The target is the CRISPR-associated protein Cas2 from Priestia megaterium.

Target sequence: MGVYVVSYDLMNNETPKDYRRVIGAIKELGDAKEFQRSVWLLKTTKSTTEIRDYLKTYIDSDDSLFVGNVVSYASSNLPKDISDTMFSDWSKPVS

Starting minibinder sequence: SEAELEKLSLPEVPKRVNAFLDDAEDNPDDVDTIESAIRKLEMAINVFKRKVKQLSGSKKTLAEMYLGHVKAQLKFVQDLLAAAKAKAAKKKHQ

This is the structural model for those sequences.
């Protein structure tokens, strides 16, 4: 079980439907919390490349998508529910 | 059409599903249109269950992820249908 940072930037013709559909796709992969605008923490058993390949089909070719596996973090003013929920099992390395 | 859905490549699936969602989301008071979208989503689920059985490795994993998404969208549209029916029932009693 790994924790990932997922970030997207929908460049053109974004609608409420477009955001709902991308956000829905992220949430379907596991426990997901938006902790900054368009930046999510995702707790999932899927790999970095599986997450990217899946999510890129919900965005356009001119949109950007970033997926990063968290190996270390430091934060200020993160909501407690993010810390308690997202990182509860995180101490194990994800290979 | 199941024949058309059978021919879709895996990356094309979300776009086809989004078209069915557009029908329902754009016509939130139209029970018949929402019910039609539900039937199309159910058909897509059946098609992709068959596709998943025929795949292996990373393609099967990706297809399973798409199937999960289509099921989630079906639930979303079923909630839209419930809202539309409740609104129609309230209108008949006024």
């Amino acid at each position: 079980m790994g924790v990932y940072v997922v970030s997207y930037d929908l460049m053109n013709n974004e609608t409420p439907k477009d955001y709902r559909r991308v956000i829905g796709a992220i949430k379907e992969l596991g426990d997901a919390k938006e902790f900054q605008r368009s930046v999510w923490l995702l707790k999932t058993t899927k790999s970095t490349t599986e997450i990217r390949d899946y999510l890129k089909t919900y965005i356009d070719s001119d949109d950007s998508l970033f997926v990063g596996n968290v190996v270390s973090y430091a934060s200020s003013n993160l909501p407690k529910d993010i810390s308690d929920t997202m990182f509860s099992d995180w101490s194990k390395p994800v290979s | 059409s199941e024949a058309e859905l059978e021919k879709l490549s895996l990356p094309e699936v979300p776009k086809r599903v989004n078209a069915f969602l557009d029908d329902a989301e754009d016509n939130p008071d139209d029970v018949d249109t929402i019910e039609s979208a539900i039937r199309k989503l159910e058909m897509a689920i059946n098609v992709f269950k068959r596709k998943v059985k025929q795949l292996s490795g990373s393609k099967k994993t990706l297809a399973e992820m798409y199937l999960g998404h289509v099921k989630a969208q079906l639930k979303f549209v079923q909630d839209l249908l419930a809202a539309a029916k409740a609104k129609a029932a309230k209108k008949k009693h006024q």

All structures and binding effects here are computed rather than measured, and they may be mistaken.

The first step makes D26E/F76L in the starting design, and predicted affinity is far lower. In that design, Asp26 on the binder's second helix forms a salt bridge with target Lys17, while Phe76 on its fourth helix rests against target Arg20. Glutamate keeps the charge but lengthens the reach, and leucine gives up a flat ring suited to lying along an arginine. The variant cannot be placed reliably on the target, and either mutation could be responsible.

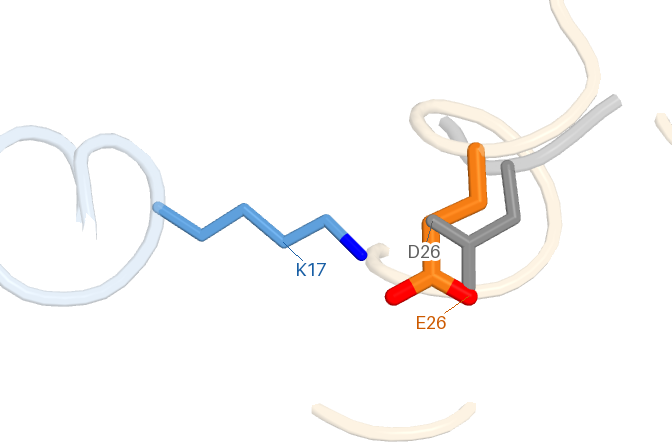
D26E near target Lys17, with the variant laid onto the earlier design's pose, the old side chain in gray, the new one in orange and the target in blue. Throughout, dashed lines are the polar contacts of just the one model drawn; the text counts only contacts that most of the models share.

P14L/M65P is expected to reduce affinity sharply. Binder Pro14, in the second helix, lies against target Thr57 and Tyr58, and binder Met65, in the fourth, against target Lys46 and Tyr54. No trustworthy binding geometry emerges for the variant. A proline within a helix removes a backbone hydrogen bond and can kink it, which makes M65P a plausible cause, although the step does not separate the two mutations.

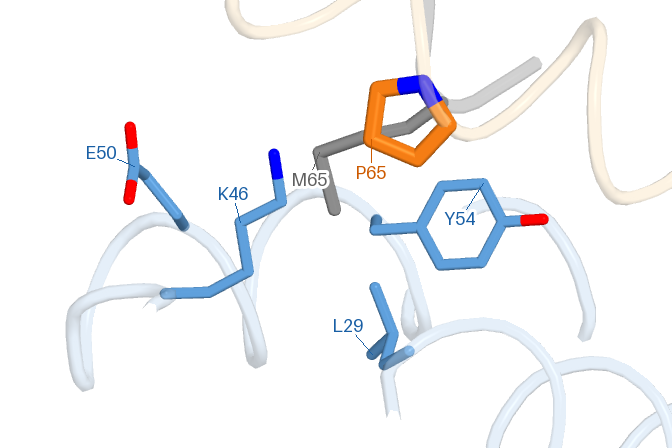
M65P with target Leu29, Lys46, Glu50 and Tyr54.

With H69N, predicted affinity is higher. His69, on the binder's fourth helix, hydrogen-bonds to target Glu28 and touches Tyr58. The smaller asparagine instead sits against target Tyr54 and Tyr58 and hydrogen-bonds to both, while binder Gln73 also lets go of Glu28. A compact amide that can donate and accept hydrogen bonds seems to suit the tyrosine hydroxyls well enough to outweigh these losses. This variant becomes the template, the design on which further mutations are made.

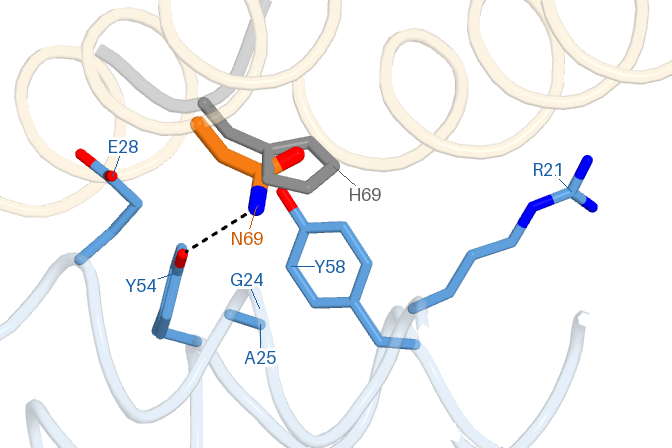
H69N among target Arg21, Glu28, Tyr54 and Tyr58.

M65F/N69S is expected to give a much weaker binder. In the template, binder Met65 lies among target Leu29, Lys46, Glu50 and Tyr54, and Asn69 bonds to the two target tyrosines. A rigid phenyl ring may fit poorly where methionine can bend, and serine may be too short to keep those bonds. Both ideas are tentative, since the modelled placement is unreliable.

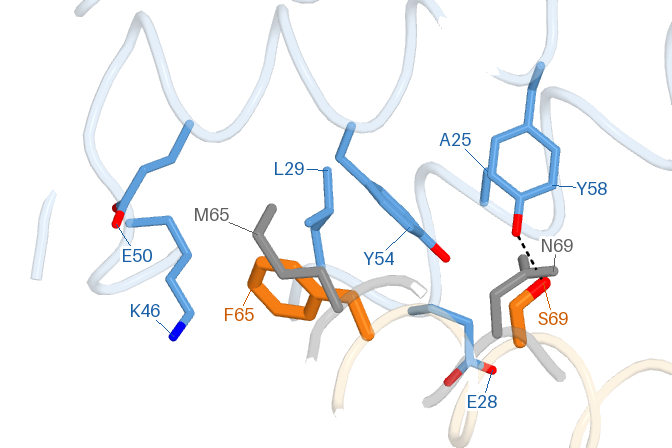
M65F/N69S with target Leu29, Lys46, Glu50, Tyr54 and Tyr58.

E25N leaves predicted affinity far lower. Glu25, on the binder's second helix, lies along target Lys17 and forms salt bridges with Arg20 and Arg21. Asparagine is both neutral and shorter, so it probably serves this positive cluster poorly, though the prediction settles on no dependable arrangement to show it.

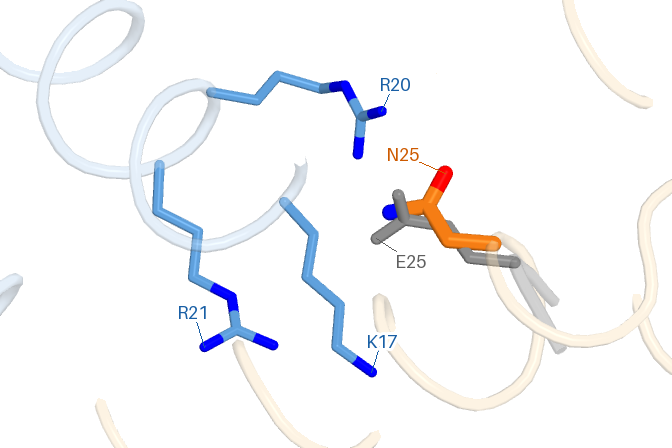
E25N beside target Lys17, Arg20 and Arg21.

For Y66F/N69F, the expected result is a much weaker binder. Phe66, on the binder's fourth helix, keeps the tyrosine's contacts with target Tyr54, Thr57 and Tyr58. Phe69 cannot make the asparagine's hydrogen bonds, and it leaves target Tyr54 to lie against Gly24, Ala25 and Tyr58. Binder Met65 also loses touch with target Glu50. The contacts point toward position 69 as the problem, but neither mutation is tested alone.

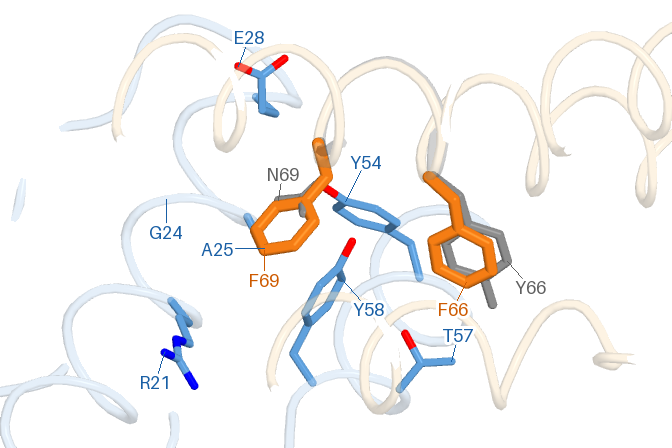
Y66F/N69F with target Gly24, Ala25, Tyr54, Thr57 and Tyr58.

E25Q is expected to reduce affinity. Glutamine has the length of the binder's glutamate and still lies along target Lys17, but the salt bridges to Arg20 and Arg21 are gone, as is the contact between binder Leu21 and target Arg21. Because the shape barely changes, this suggests that the charge itself matters. The drop is smaller than with asparagine, so length may count too.

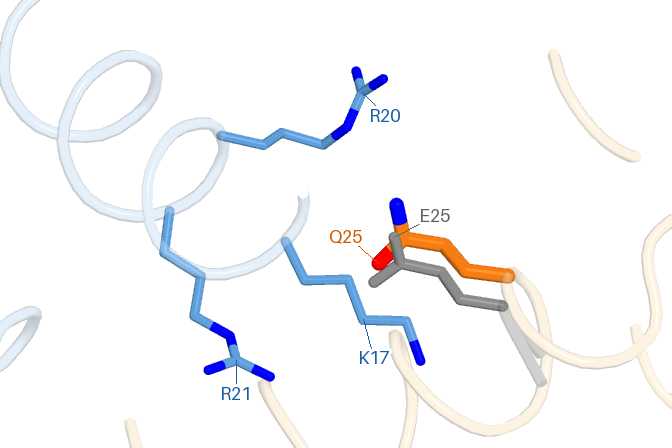
E25Q beside target Lys17, Arg20 and Arg21.

Predicted affinity is lower with L21V/A72T. Leu21, on the binder's second helix, rests on target Arg21, whereas the shorter valine only grazes Arg20. On the fourth helix, Thr72 turns the alanine's simple contact with target Glu28 into a hydrogen bond. However, the salt bridges from binder Asp22 to target Lys17 and from binder Glu25 to target Arg21 disappear. The new bond apparently does not make up for the disturbance at the positive cluster.

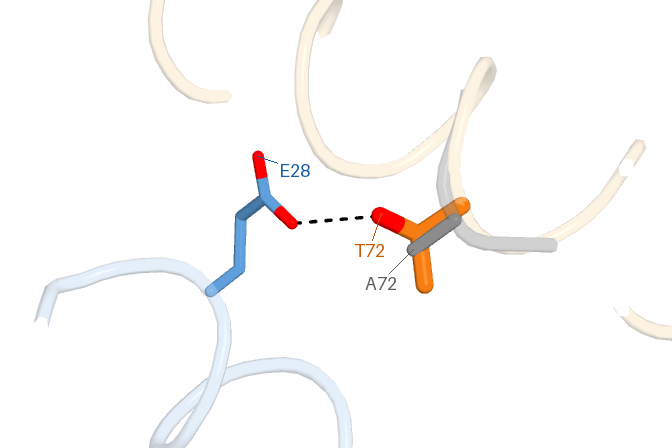
A72T next to target Glu28.

Y66N leaves predicted affinity about the same, and the template stays as it is. The binder's tyrosine spans target Tyr54, Thr57 and Tyr58, while asparagine keeps the Tyr54 contact and hydrogen-bonds to Tyr58. Binder Pro14 loses target Tyr58, and binder Ala72 loses target Glu28. The hydrogen bond may offset the smaller contact surface, so a ring does not appear essential here.

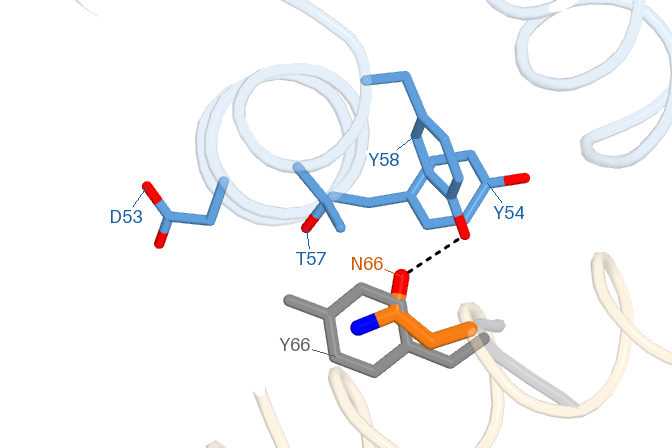
Y66N with target Asp53, Tyr54, Thr57 and Tyr58.

E25K is expected to make a far weaker binder. It puts a positive charge where the binder's glutamate faces target Lys17, Arg20 and Arg21. The variant has no reliable predicted placement, but repulsion is a reasonable inference and agrees with the losses seen when this position is merely neutralized.

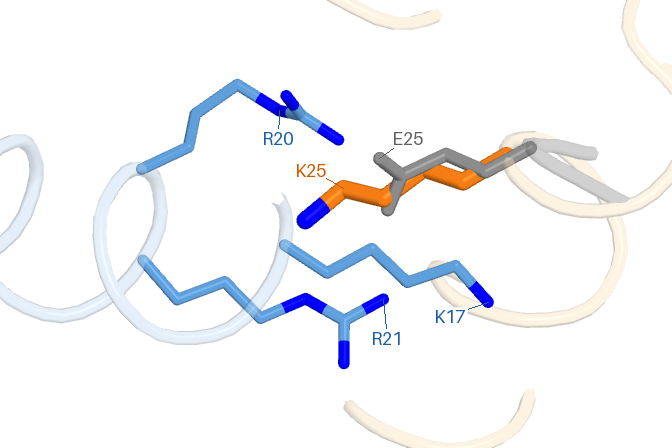
E25K near target Lys17, Arg20 and Arg21, with the variant laid onto the earlier design's pose.

With T61R, predicted affinity is essentially unchanged. Thr61, on the binder's fourth helix, touches target Glu50, and arginine forms a salt bridge with it. Competition from water and the cost of ordering a long side chain may cancel the benefit of the ion pair. The template keeps threonine.

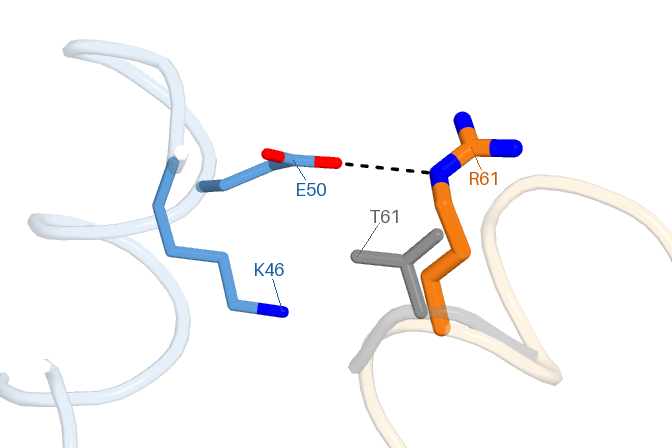
T61R with target Lys46 and Glu50.

M65A is expected to have little effect on affinity and is not carried forward. The binder's alanine gives up target Leu29, Lys46 and Glu50, but still touches Tyr54 and hydrogen-bonds to it through the backbone. Binder Asn69 loses its hold on target Tyr54, and binder Ala72 loses target Glu28. The contacts do not readily explain why so much can go at so little cost.

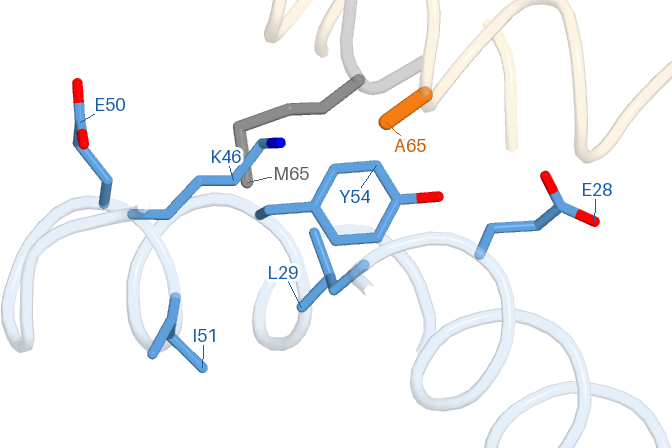
M65A with target Leu29, Lys46, Glu50 and Tyr54.

Q73E is expected to enhance affinity. In the template, Gln73 on the binder's fourth helix has no persistent partner on the target. Glutamate, nearly identical in shape, forms a salt bridge with target Arg20. Binder Asn69 loses its hydrogen bond to target Tyr54, but the added charge at the positive cluster appears to be worth more. Q73E joins H69N in the template.

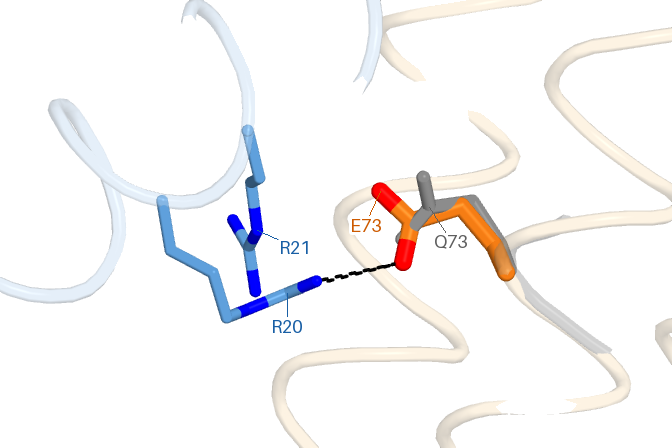
Q73E beside target Arg20 and Arg21.

L62I/M65L, both on the fourth helix, is expected to yield a stronger binder. Ile62 gives up the leucine's contact with target Tyr54. Leu65 keeps target Leu29, Lys46 and Tyr54, trades Glu50 for Glu28, and adds a backbone hydrogen bond to Tyr54. Meanwhile, binder Thr61 parts from target Glu50, and binder Asn69 from target Tyr54. Leucine may fill this largely nonpolar spot with less flexibility than methionine, but the gain belongs to the pair, and both mutations enter the template.

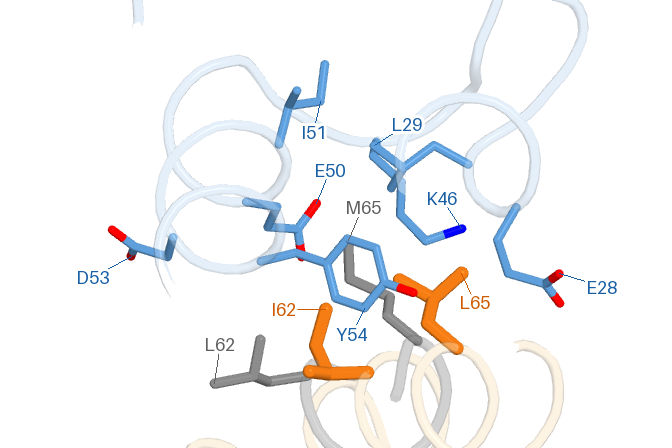
L62I/M65L with target Glu28, Leu29, Lys46, Glu50 and Tyr54.

After I62R, predicted affinity is much lower. Binder Ile62 makes no consistent contact with the target in this template, and arginine only brushes target Asp53 and Tyr54, without forming a salt bridge. These contacts do not account for so large a loss.

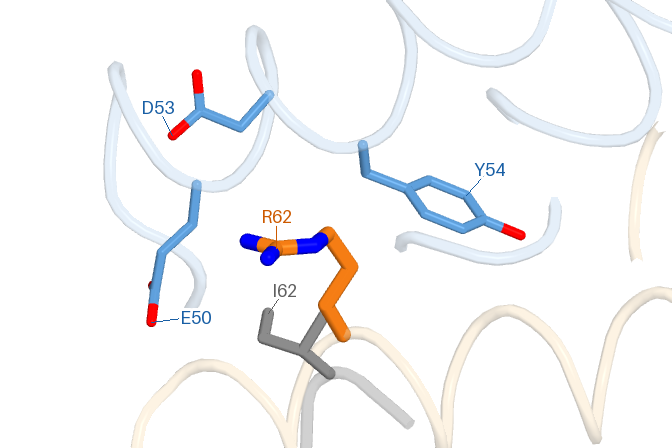
I62R near target Glu50, Asp53 and Tyr54.

P11L/Y66D is expected to reduce affinity greatly. Pro11, on the binder's second helix, only skims target Thr57. Binder Tyr66 covers target Tyr54, Thr57 and Tyr58, and in this template hydrogen-bonds to Thr57. Since neutral asparagine is tolerated at 66 in an earlier template, the trouble may be a negative charge against the tyrosines and near target Asp53. The variant's position on the target is uncertain, however, and P11L could also contribute.

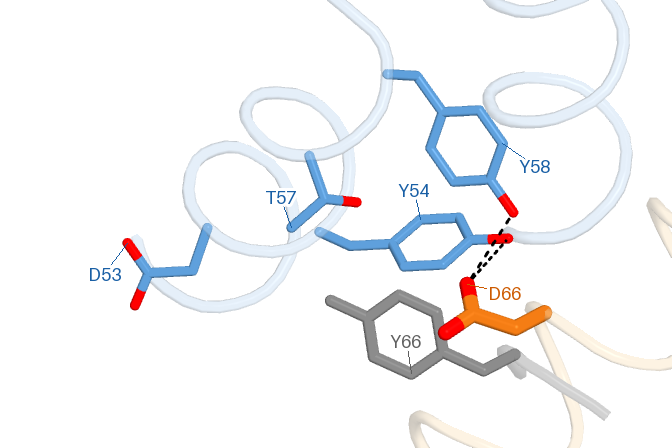
Y66D with target Asp53, Tyr54, Thr57 and Tyr58.

With P14M/N18F, both on the second helix, predicted affinity is higher. Binder Met14 keeps the proline's contacts with target Thr57 and Tyr58, and Phe18 joins it there, whereas Asn18 lay against target Arg21. Binder Ser58 gains a hydrogen bond to target Glu50 and binder Thr61 touches Glu50 again, while binder Leu65 loses its backbone bond to target Tyr54. Fuller nonpolar coverage of target Thr57 and Tyr58 is a plausible explanation, and removing a proline may also steady the helix. Neither mutation is isolated, and both are kept.

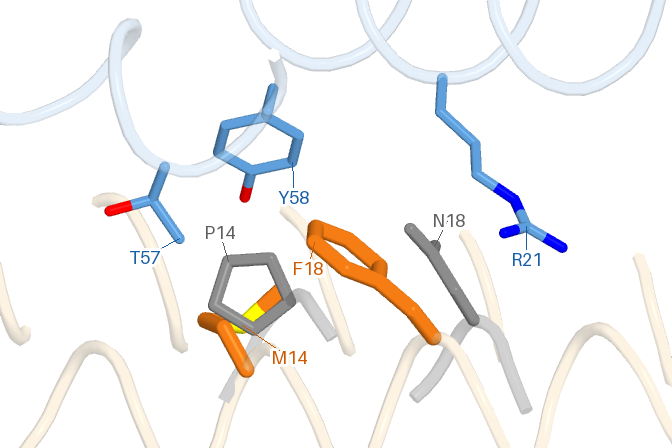
P14M/N18F with target Arg21, Thr57 and Tyr58.

The best design overall carries P14M/N18F/L62I/M65L/H69N/Q73E. It is expected to be a far stronger binder than the starting design, and its interface is predicted with confidence.

Final sequence: SEAELEKLSLPEVMKRVFAFLDDAEDNPDDVDTIESAIRKLEMAINVFKRKVKQLSGSKKTIAELYLGNVKAELKFVQDLLAAAKAKAAKKKHQ

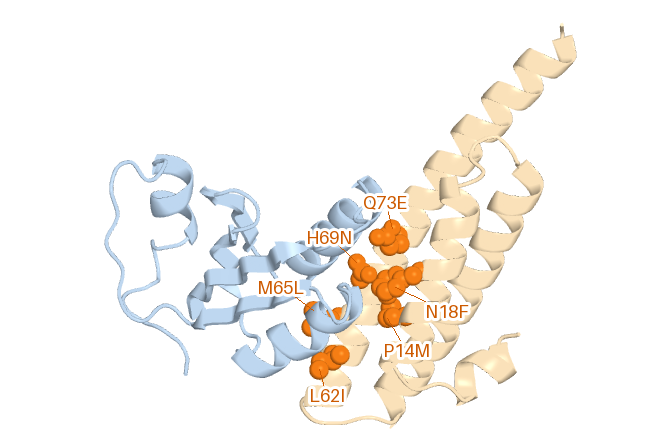
The whole final complex, with the target in pale blue, the binder in pale orange and the side chains that differ from the start as orange spheres.

Against this target, the predictions favor a binder that serves two surfaces. One is the positive cluster of target Lys17, Arg20 and Arg21, which calls for acidic side chains. Binder Glu25 has the clearest support, since every replacement tried lowers predicted affinity, and Glu73 raises it by itself. Binder Asp22 and Asp26 supply further salt bridges, while Leu21 and Phe76 rest against the arginines, though none of these four is tested alone.

The other surface is built around target Tyr54, Thr57 and Tyr58 and extends to Leu29 and Lys46. Here the predictions favor nonpolar side chains, with the binder pairs Met14 and Phe18, and Ile62 and Leu65; in the final model, Ile62 does touch target Tyr54. Binder position 69 does best with a small amide that hydrogen-bonds to target Tyr58. There is some latitude, as asparagine can stand in for binder Tyr66, alanine for Met65, and arginine for Thr61, whose salt bridge to target Glu50 brings no predicted gain.

The predictions argue most directly against a neutral or positive residue at binder position 25 and against arginine at 62. Proline or phenylalanine at 65, aspartate at 66, serine or phenylalanine at 69, and smaller side chains at 21 and 76 also deserve caution, although each is seen only alongside another mutation.